A lysine on a short helix stands out at this site on a serine kinase from Eubacteriales, holding a positive charge beside a hydrophobic patch of isoleucine, methionine and phenylalanine. The binder is an antibody Fv.

Target sequence: MVEKTVLLGKISDVKEFVKTVSEYGCDVDLISGKYIVDAKSIMGIFSLDLSKPILMRADCAEGDPLLADIDKFIFTAD

Starting design: VH: QVQLQQSGTELVMPGASVKMSCKASGYTSTNVFFHWVKQRPGQGLEWIGSIFLATGLTSHNEKFKGKATLTVDESSSTAYMQLSSLTSEDSAVYFCSRTEDEDFAMDYWGQGTSVTVSS VL: DIVLTQSPAILSVSPGERVSFSCRASQNVGRHLHWYQQRTNESPRLIIKYVSTLESGIPSRFSGSGSGTDFTLSINSVESEDIADYYCQQGLSDPETFGGGTKLELK

Computed backbone of the complex, before any changes:
């Protein structure tokens, strides 16, 4: 189980994120407050408050290629 | 049932700006995308950008960044597009359309707003 | 960008003939390919979404097929009301793109 924080600040980010995640077999969830949505559900993601970084949980190993493919969406607060 | 009503024809001077509207009626979920599409006379369809009504989240065709500004008024289910620094290349019909589904198919279209930039 | 290439540019057929419209994508779009009809001086109209799903009110003579990069719109018996331009579109990846269109005309 790997946790990351992602920022999906425009429609194209969400489309690209979902397309990328959907190419992998591991379960991926996005968590915003009380809401948990499947990261492969594009309309579910659009229902979240995307103005803020979102917690992602992936049921995969830390070396999984998925994590490299979504790296551009990963948010790291300084 | 769903109707997209666009604002009327614009005749404008080069260098001016124009702001057009697209009002949805008949079914007003806020979980909809509005799209703007350009069509020059006798030519095909070109996507300008999209905006999500509920949040104002946008995406633009890179070709139109700086040219087109997209906004929404959620309470009136209305999308707006402002075109700036108009040239003759901007003379076209501008359609709005919508998507309410995950496929990004444009299932309803407005009647179009004709913009003519005087030469 | 995903480029959609439609061919031919013009289809000229007699009434009652079967006609097919080709759309080829520069990248795999899966089944995220939609078809629109635009009659002269009208707005585009969605006729088929997701490759093969016929929209409400569209005659059953229209059908769609394909996947990945090669897609086909077909009319199994052309009628005069089908005279229009036809466009394919993808919204899977931004920028959203349309094909260049195919004009259907009667001989």
């Amino acid at each position: 189980m790997v946790e990351k924080t992602v920022l999906l600040g425009k429609i194209s980010d969400v489309k690209e994120f979902v397309k990328t995640v959907s190419e992998y077999g591991c379960d991926v969830d996005l968590i915003s407050g009380k809401y948990i949505v499947d990261a492969k559900s594009i309309m579910g993601i659009f229902s979240l408050d995307l103005s803020k970084p979102i917690l992602m949980r992936a049921d995969c190993a830390e070396g999984d290629p998925l994590l490299a493919d979504i790296d551009k969406f990963i948010f790291t607060a300084d | 049932q769903v109707q997209l009503q666009q604002s009327g024809t614009e005749l404008v001077m080069p260098g001016a700006s124009v702001k057009m509207s697209c009002k949805a009626s008949g079914y007003t979920s806020t979980n909809v995308f509005f799209h703007w599409v350009k069509q020059r006379p006798g030519q095909g369809l070109e996507w300008i950008g999209s905006i999500f009504l509920a949040t104002g989240l946008t995406s633009h065709n890179e070709k139109f960044k700086g040219k087109a500004t997209l906004t929404v008024d959620e309470s009136s289910s209305t999308a707006y597009m402002q075109l700036s620094s108009l040239t003759s290349e901007d003379s076209a019909v501008y359609f709005c359309s919508r998507t309410e589904d995950e496929d990004f198919a444009m299932d309803y279209w407005g009647q179009g707003t004709s913009v003519t930039v005087s030469s | 960008d995903i480029v959609l290439t439609q061919s031919p540019a013009i289809l000229s057929v007699s009434p009652g003939e079967r006609v097919s419209f080709s759309c080829r994508a520069s990248q795999n779009v899966g089944r995220h390919l939609h078809w629109y009809q635009q009659r002269t001086n009208e707005s585009p109209r969605l006729i088929i979404k997701y490759v093969s799903t016929l929209e409400s009110g569209i005659p059953s003579r229209f059908s769609g097929s394909g996947s990945g990069t090669d897609f086909t719109l077909s009319i199994n018996s052309v009628e005069s009301e089908d005279i229009a331009d036809y466009y394919c579109q993808q919204g899977l990846s931004d920028p959203e793109t349309f094909g260049g269109g195919t004009k259907l005309e009667l001989k």

All structures and effects on binding here are computed from a model's assessment of the interface, not measured. Numbering runs sequentially along each chain. Binder residues are labelled heavy or light, and unlabelled residues belong to the target.

Initially the lysine, K15, forms salt bridges with light D94 and light E96 and a hydrogen bond with the backbone of light G91. Heavy F33, heavy F52 and heavy L57 together cover I11, M43 and F46. Each mutant is built on the best design so far, called the baseline.

The mutant with heavy L57->I and light G91->T looks about even with the baseline in predicted binding. The isoleucine keeps the leucine's contacts with G9, K10, I11 and F46 and adds L50. Light T91 still holds K15 through its backbone, a bond that needs no particular side chain. Neither change is kept.

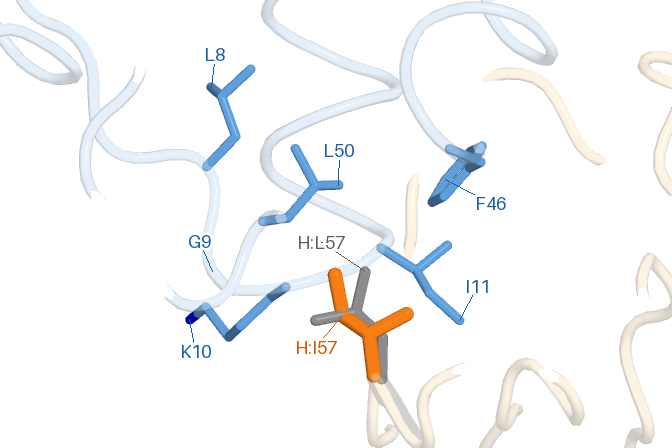
Heavy L57->I is shown near I11, F46 and L50, with the old side chain gray, the new one orange and target residues blue. The close-ups each come from a single predicted structure, whose polar contacts are dashed; the text goes by what most predictions agree on, which may be fewer bonds.

For heavy L57->I, heavy T99->S and light G91->T together, the computed result is a gain in binding. The two repeated changes make the same contacts as before, so the serine makes the difference in this background. Neither residue at heavy 99 steadily touches the target, but heavy F104 now reaches I42, suggesting that their shared loop, CDR-H3, settles differently. This becomes the baseline.

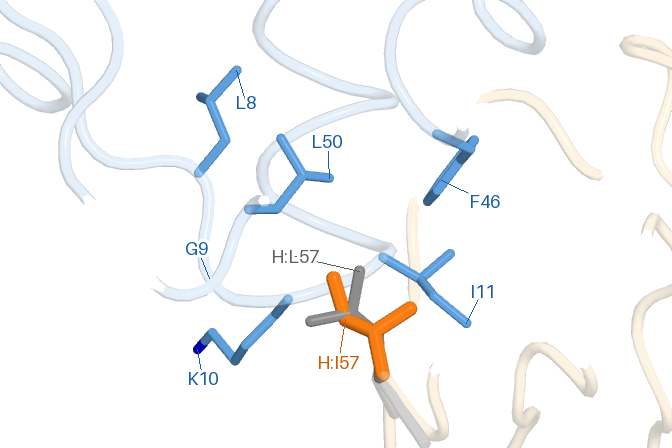
Heavy L57->I is shown with G9, K10, I11, F46 and L50.

Once heavy N31->R and light D94->H are made, the predicted interaction weakens. The arginine lies against M43 and bonds to its backbone, where asparagine only grazed it. The histidine keeps S12 but gives up the K15 salt bridge, and heavy F104 loses I42. These losses probably outweigh the gains, which include hydrogen bonds from heavy S59 to S12.

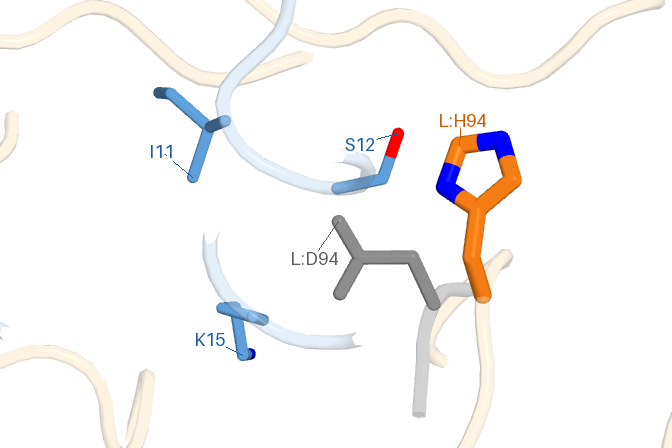
Light D94->H is shown with I11, S12 and K15.

Following heavy I51->R, heavy S59->L and heavy D101->Y, the complex shows greatly impaired binding in the model. The arginine loses a faint contact with I11, the leucine extends from I11 to S12 and K15, and the tyrosine engages S41, I42 and M43. However, the binder shifts, taking heavy F33 off I11 and F46, and heavy F52 off F46. The added contacts appear to be poor compensation for this aromatic packing.

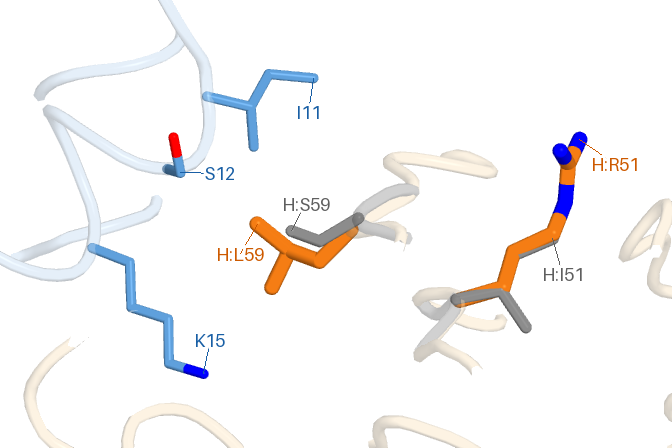
Heavy S59->L and heavy I51->R are shown with I11, S12 and K15, the old binder overlaid on the new pose.

The mutant with heavy N31->E, heavy S50->W and heavy I57->R looks like a large step backward in predicted binding. No reliable pose emerges, so the cause is uncertain. Tryptophan may crowd I11, which serine only brushed, while arginine brings a charge to the nonpolar surface of F46 and L50.

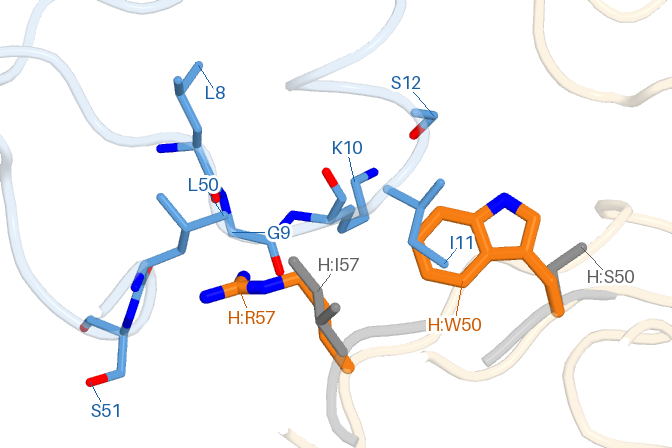
Heavy I57->R and heavy S50->W are overlaid on the baseline pose near I11, S12 and L50.

For heavy F33->H, heavy S59->V and heavy F104->K, the computed result is a large loss of binding, with no dependable placement of the binder. All three original residues touch I11, and between them the phenylalanines also cover K15, I42, M43 and F46. Polar replacements plausibly suit this patch badly, and the new lysine could repel K15.

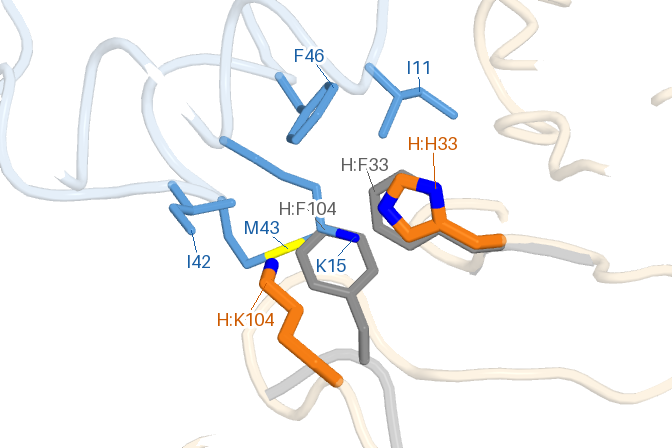
Heavy F104->K and heavy F33->H are overlaid on the baseline pose near I11, K15, I42, M43 and F46.

Once heavy I57->L and light L92->R are made, the modelled interaction is undermined. Leucine gives up L50, and arginine, though still resting on K19, puts two positive charges close together. Either could be responsible, and new contacts from heavy S59 to S12 and heavy F104 to F46 do not make up the difference.

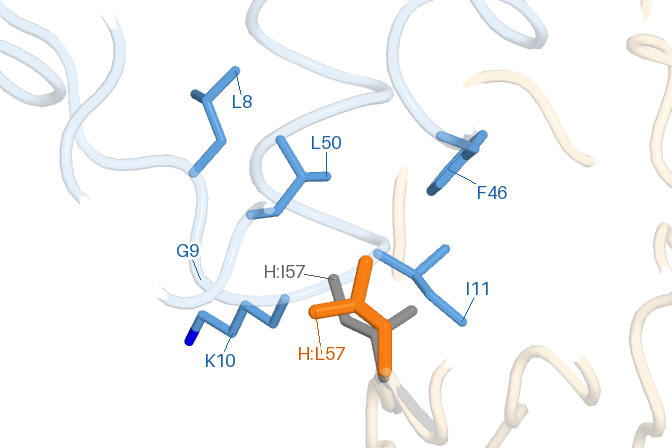
Heavy I57->L is shown with I11, F46 and L50.

Following heavy I57->Q and heavy S59->L, predicted binding falls sharply and the pose is unresolved. Glutamine puts a polar amide where isoleucine met I11, F46 and L50, and leucine may be too large for the serine's place beside I11.

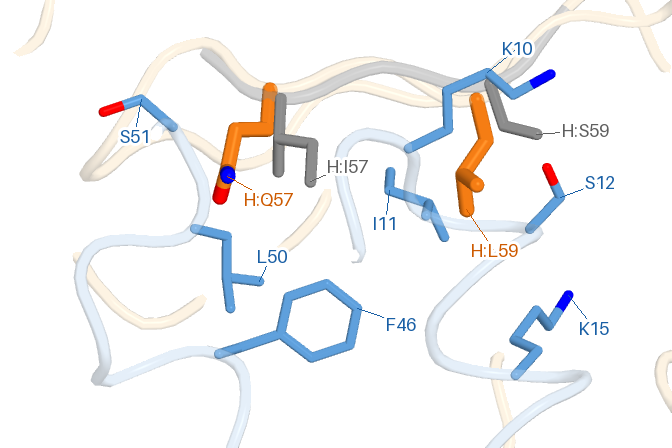
Heavy I57->Q and heavy S59->L are overlaid on the baseline pose near I11, S12, F46 and L50.

The mutant with heavy T58->L and heavy S59->L looks far worse in predicted binding. The backbone hydrogen bond between heavy 58 and I11 disappears, while heavy L59 spreads onto S12 and K15. The binder moves, gaining CDR-H3 bonds to K19 and I42 but pulling heavy F33 away from I11, M43 and F46. Leucine at heavy 59 has now accompanied three large losses, suggesting limited room, although it is never tested alone.

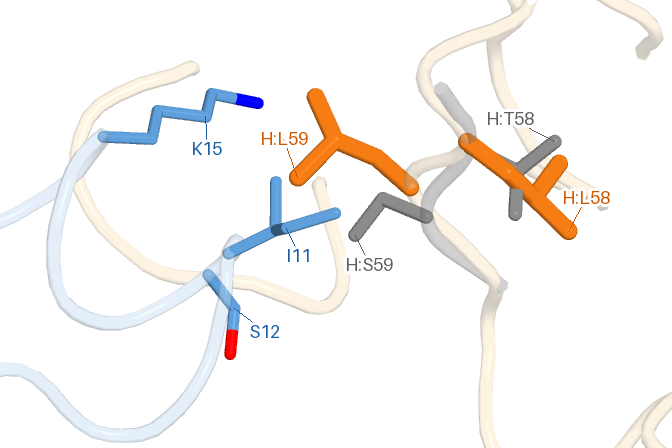
Heavy S59->L and heavy T58->L are shown with I11, S12 and K15, the old binder overlaid on the new pose.

For heavy S59->A with heavy F104->L, the computed result is a large loss of binding and no trustworthy pose. Both replacements are nonpolar, so hydrophobicity alone seems insufficient. Leucine may fail to span I11, K15 and I42 as the ring does, or the serine hydroxyl may matter.

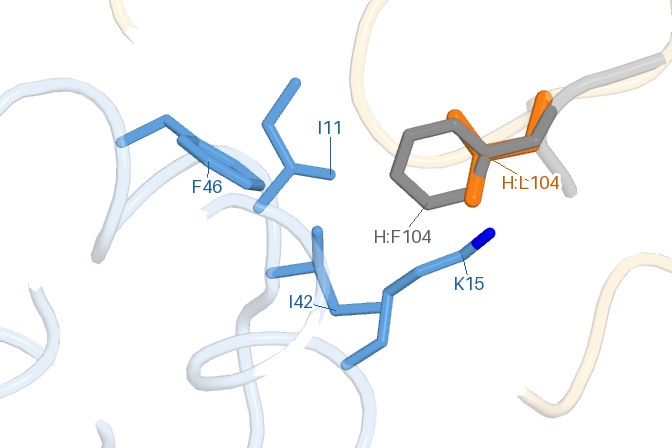
Heavy F104->L is overlaid on the baseline pose near I11, K15, I42 and F46.

Once heavy I51->M, heavy I57->Q and light L92->Y are made, the predicted interaction is severely weakened. Methionine skims I11 as its predecessor did, and light Y92 keeps K19 and adds a backbone hydrogen bond to it. Glutamine retains F46 and L50 but trades packing against G9, K10 and I11 for a bond to the G9 backbone. That trade is the likeliest cause.

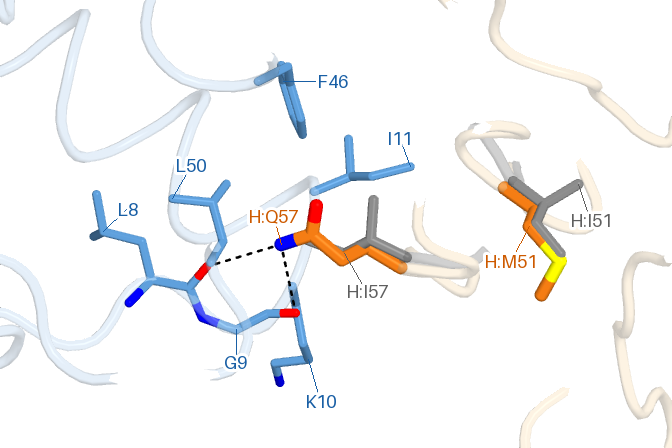
Heavy I57->Q and heavy I51->M are shown with G9, K10, I11, F46 and L50.

Following heavy N31->M and heavy E100->V, the complex shows improved binding in the model. Where asparagine scarcely reached M43, methionine lies against F46 and S47, extending the nonpolar cover. Heavy 100 remains at the fringe of M43, but removing its charge beside a hydrophobic patch may also help. Both changes enter the baseline.

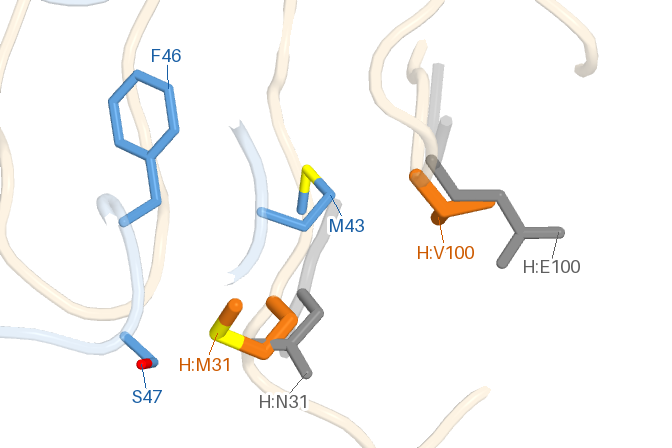
Heavy N31->M and heavy E100->V are shown with M43, F46 and S47.

The mutant with heavy T58->D and light S93->L looks like an improvement in predicted binding. Aspartate preserves the backbone bond to I11, and its charge may complement nearby K10, although no salt bridge appears. Leucine meets E16 and K19 where serine had no steady partner, and light D94 gains a bond to the S12 backbone. Both changes are carried forward.

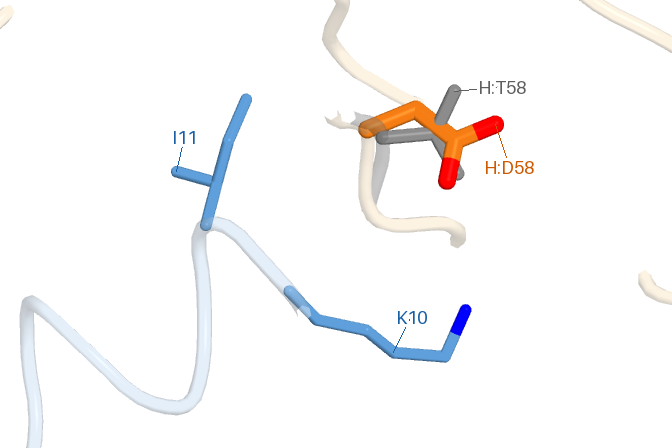
Heavy T58->D is shown with K10 and I11.

For heavy E102->Y, heavy F104->Y and light D94->S, the computed result is a steep loss of binding, with the binder's position left uncertain. Serine cannot replace the salt bridge to K15, and the two tyrosines may crowd I42, which both of their predecessors touch.

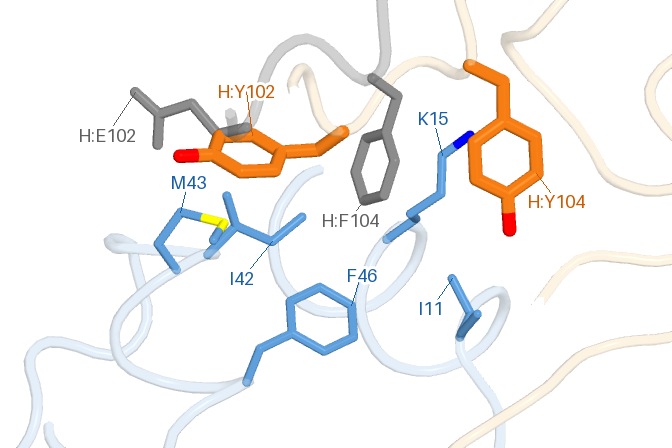
Heavy F104->Y and heavy E102->Y are overlaid on the baseline pose near K15, I42, M43 and F46.

Once heavy I57->S and light D94->E are made, the modelled interaction is much weaker. Glutamate keeps the K15 salt bridge but loses the bond to S12. Serine bonds to the G9 backbone but abandons all the isoleucine's packing, probably the greater cost. Heavy S59 also leaves I11 and light L93 leaves E16, although heavy M31 picks up F46.

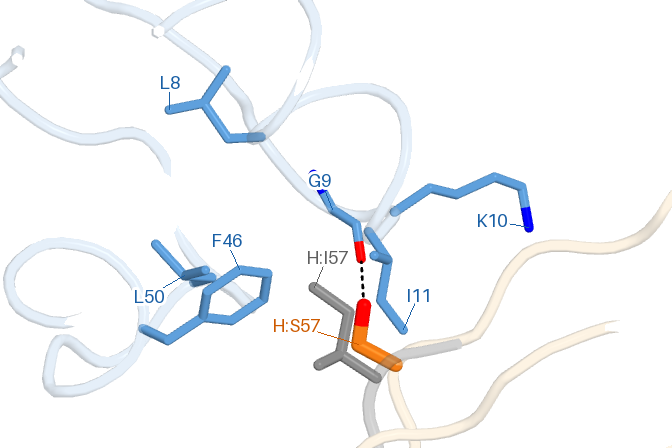
Heavy I57->S is shown with G9, K10, I11, F46 and L50.

Following heavy S50->R, light T91->K and light E96->D, predicted binding is greatly impaired and no credible pose remains. The two added positive charges may repel K15, the arginine may crowd I11, and the shorter acid may fall short of its salt bridge.

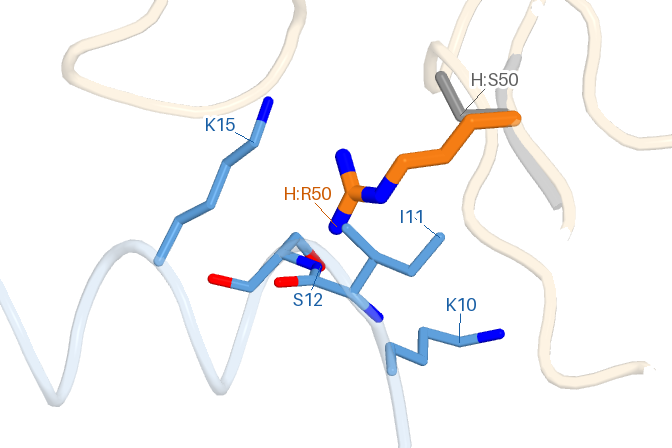
Heavy S50->R is overlaid on the baseline pose near K10, I11, S12 and K15.

The best design overall carries N31->M, L57->I, T58->D, T99->S and E100->V in the heavy chain, with G91->T and S93->L in the light chain. It is predicted to bind far better than the starting design, with a confidently modelled interface in which heavy M31 rests on M43.

Final design: VH: QVQLQQSGTELVMPGASVKMSCKASGYTSTMVFFHWVKQRPGQGLEWIGSIFLATGIDSHNEKFKGKATLTVDESSSTAYMQLSSLTSEDSAVYFCSRSVDEDFAMDYWGQGTSVTVSS VL: DIVLTQSPAILSVSPGERVSFSCRASQNVGRHLHWYQQRTNESPRLIIKYVSTLESGIPSRFSGSGSGTDFTLSINSVESEDIADYYCQQTLLDPETFGGGTKLELK

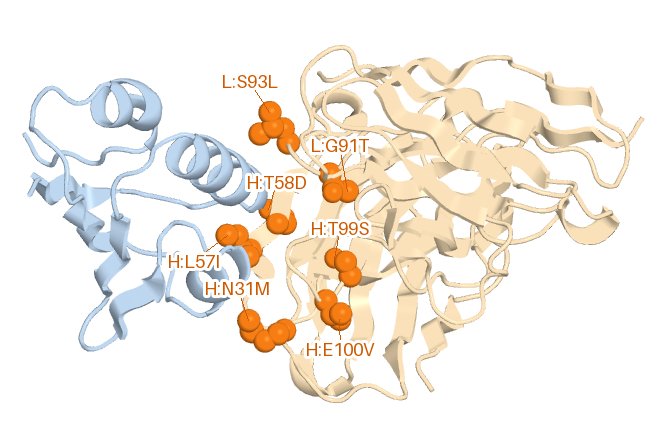
The final complex is shown with the target pale blue, the binder pale orange and the changed side chains as orange spheres.

The predictions favor a binder that covers the hydrophobic patch and answers the charge of K15. For the patch, they favor phenylalanines at heavy 33, 52 and 104 and a branched nonpolar residue, here isoleucine, at heavy 57. For K15, they favor aspartate at light 94, glutamate at light 96 and a backbone bond from light 91. Beside I11, the preferred designs keep a small serine at heavy 59 and the backbone bond from heavy 58. Serine at heavy 99 seems to help indirectly, and nonpolar residues at heavy 31, heavy 100 and light 93 accompany gains at the rim.

Because the changes come in groups, the cautions are inferences. The predictions disfavor polar residues at heavy 57, bulk at heavy 50 or 59, replacement of the central phenylalanines, loss of an acid beside K15, and new positive charge near K15 or K19.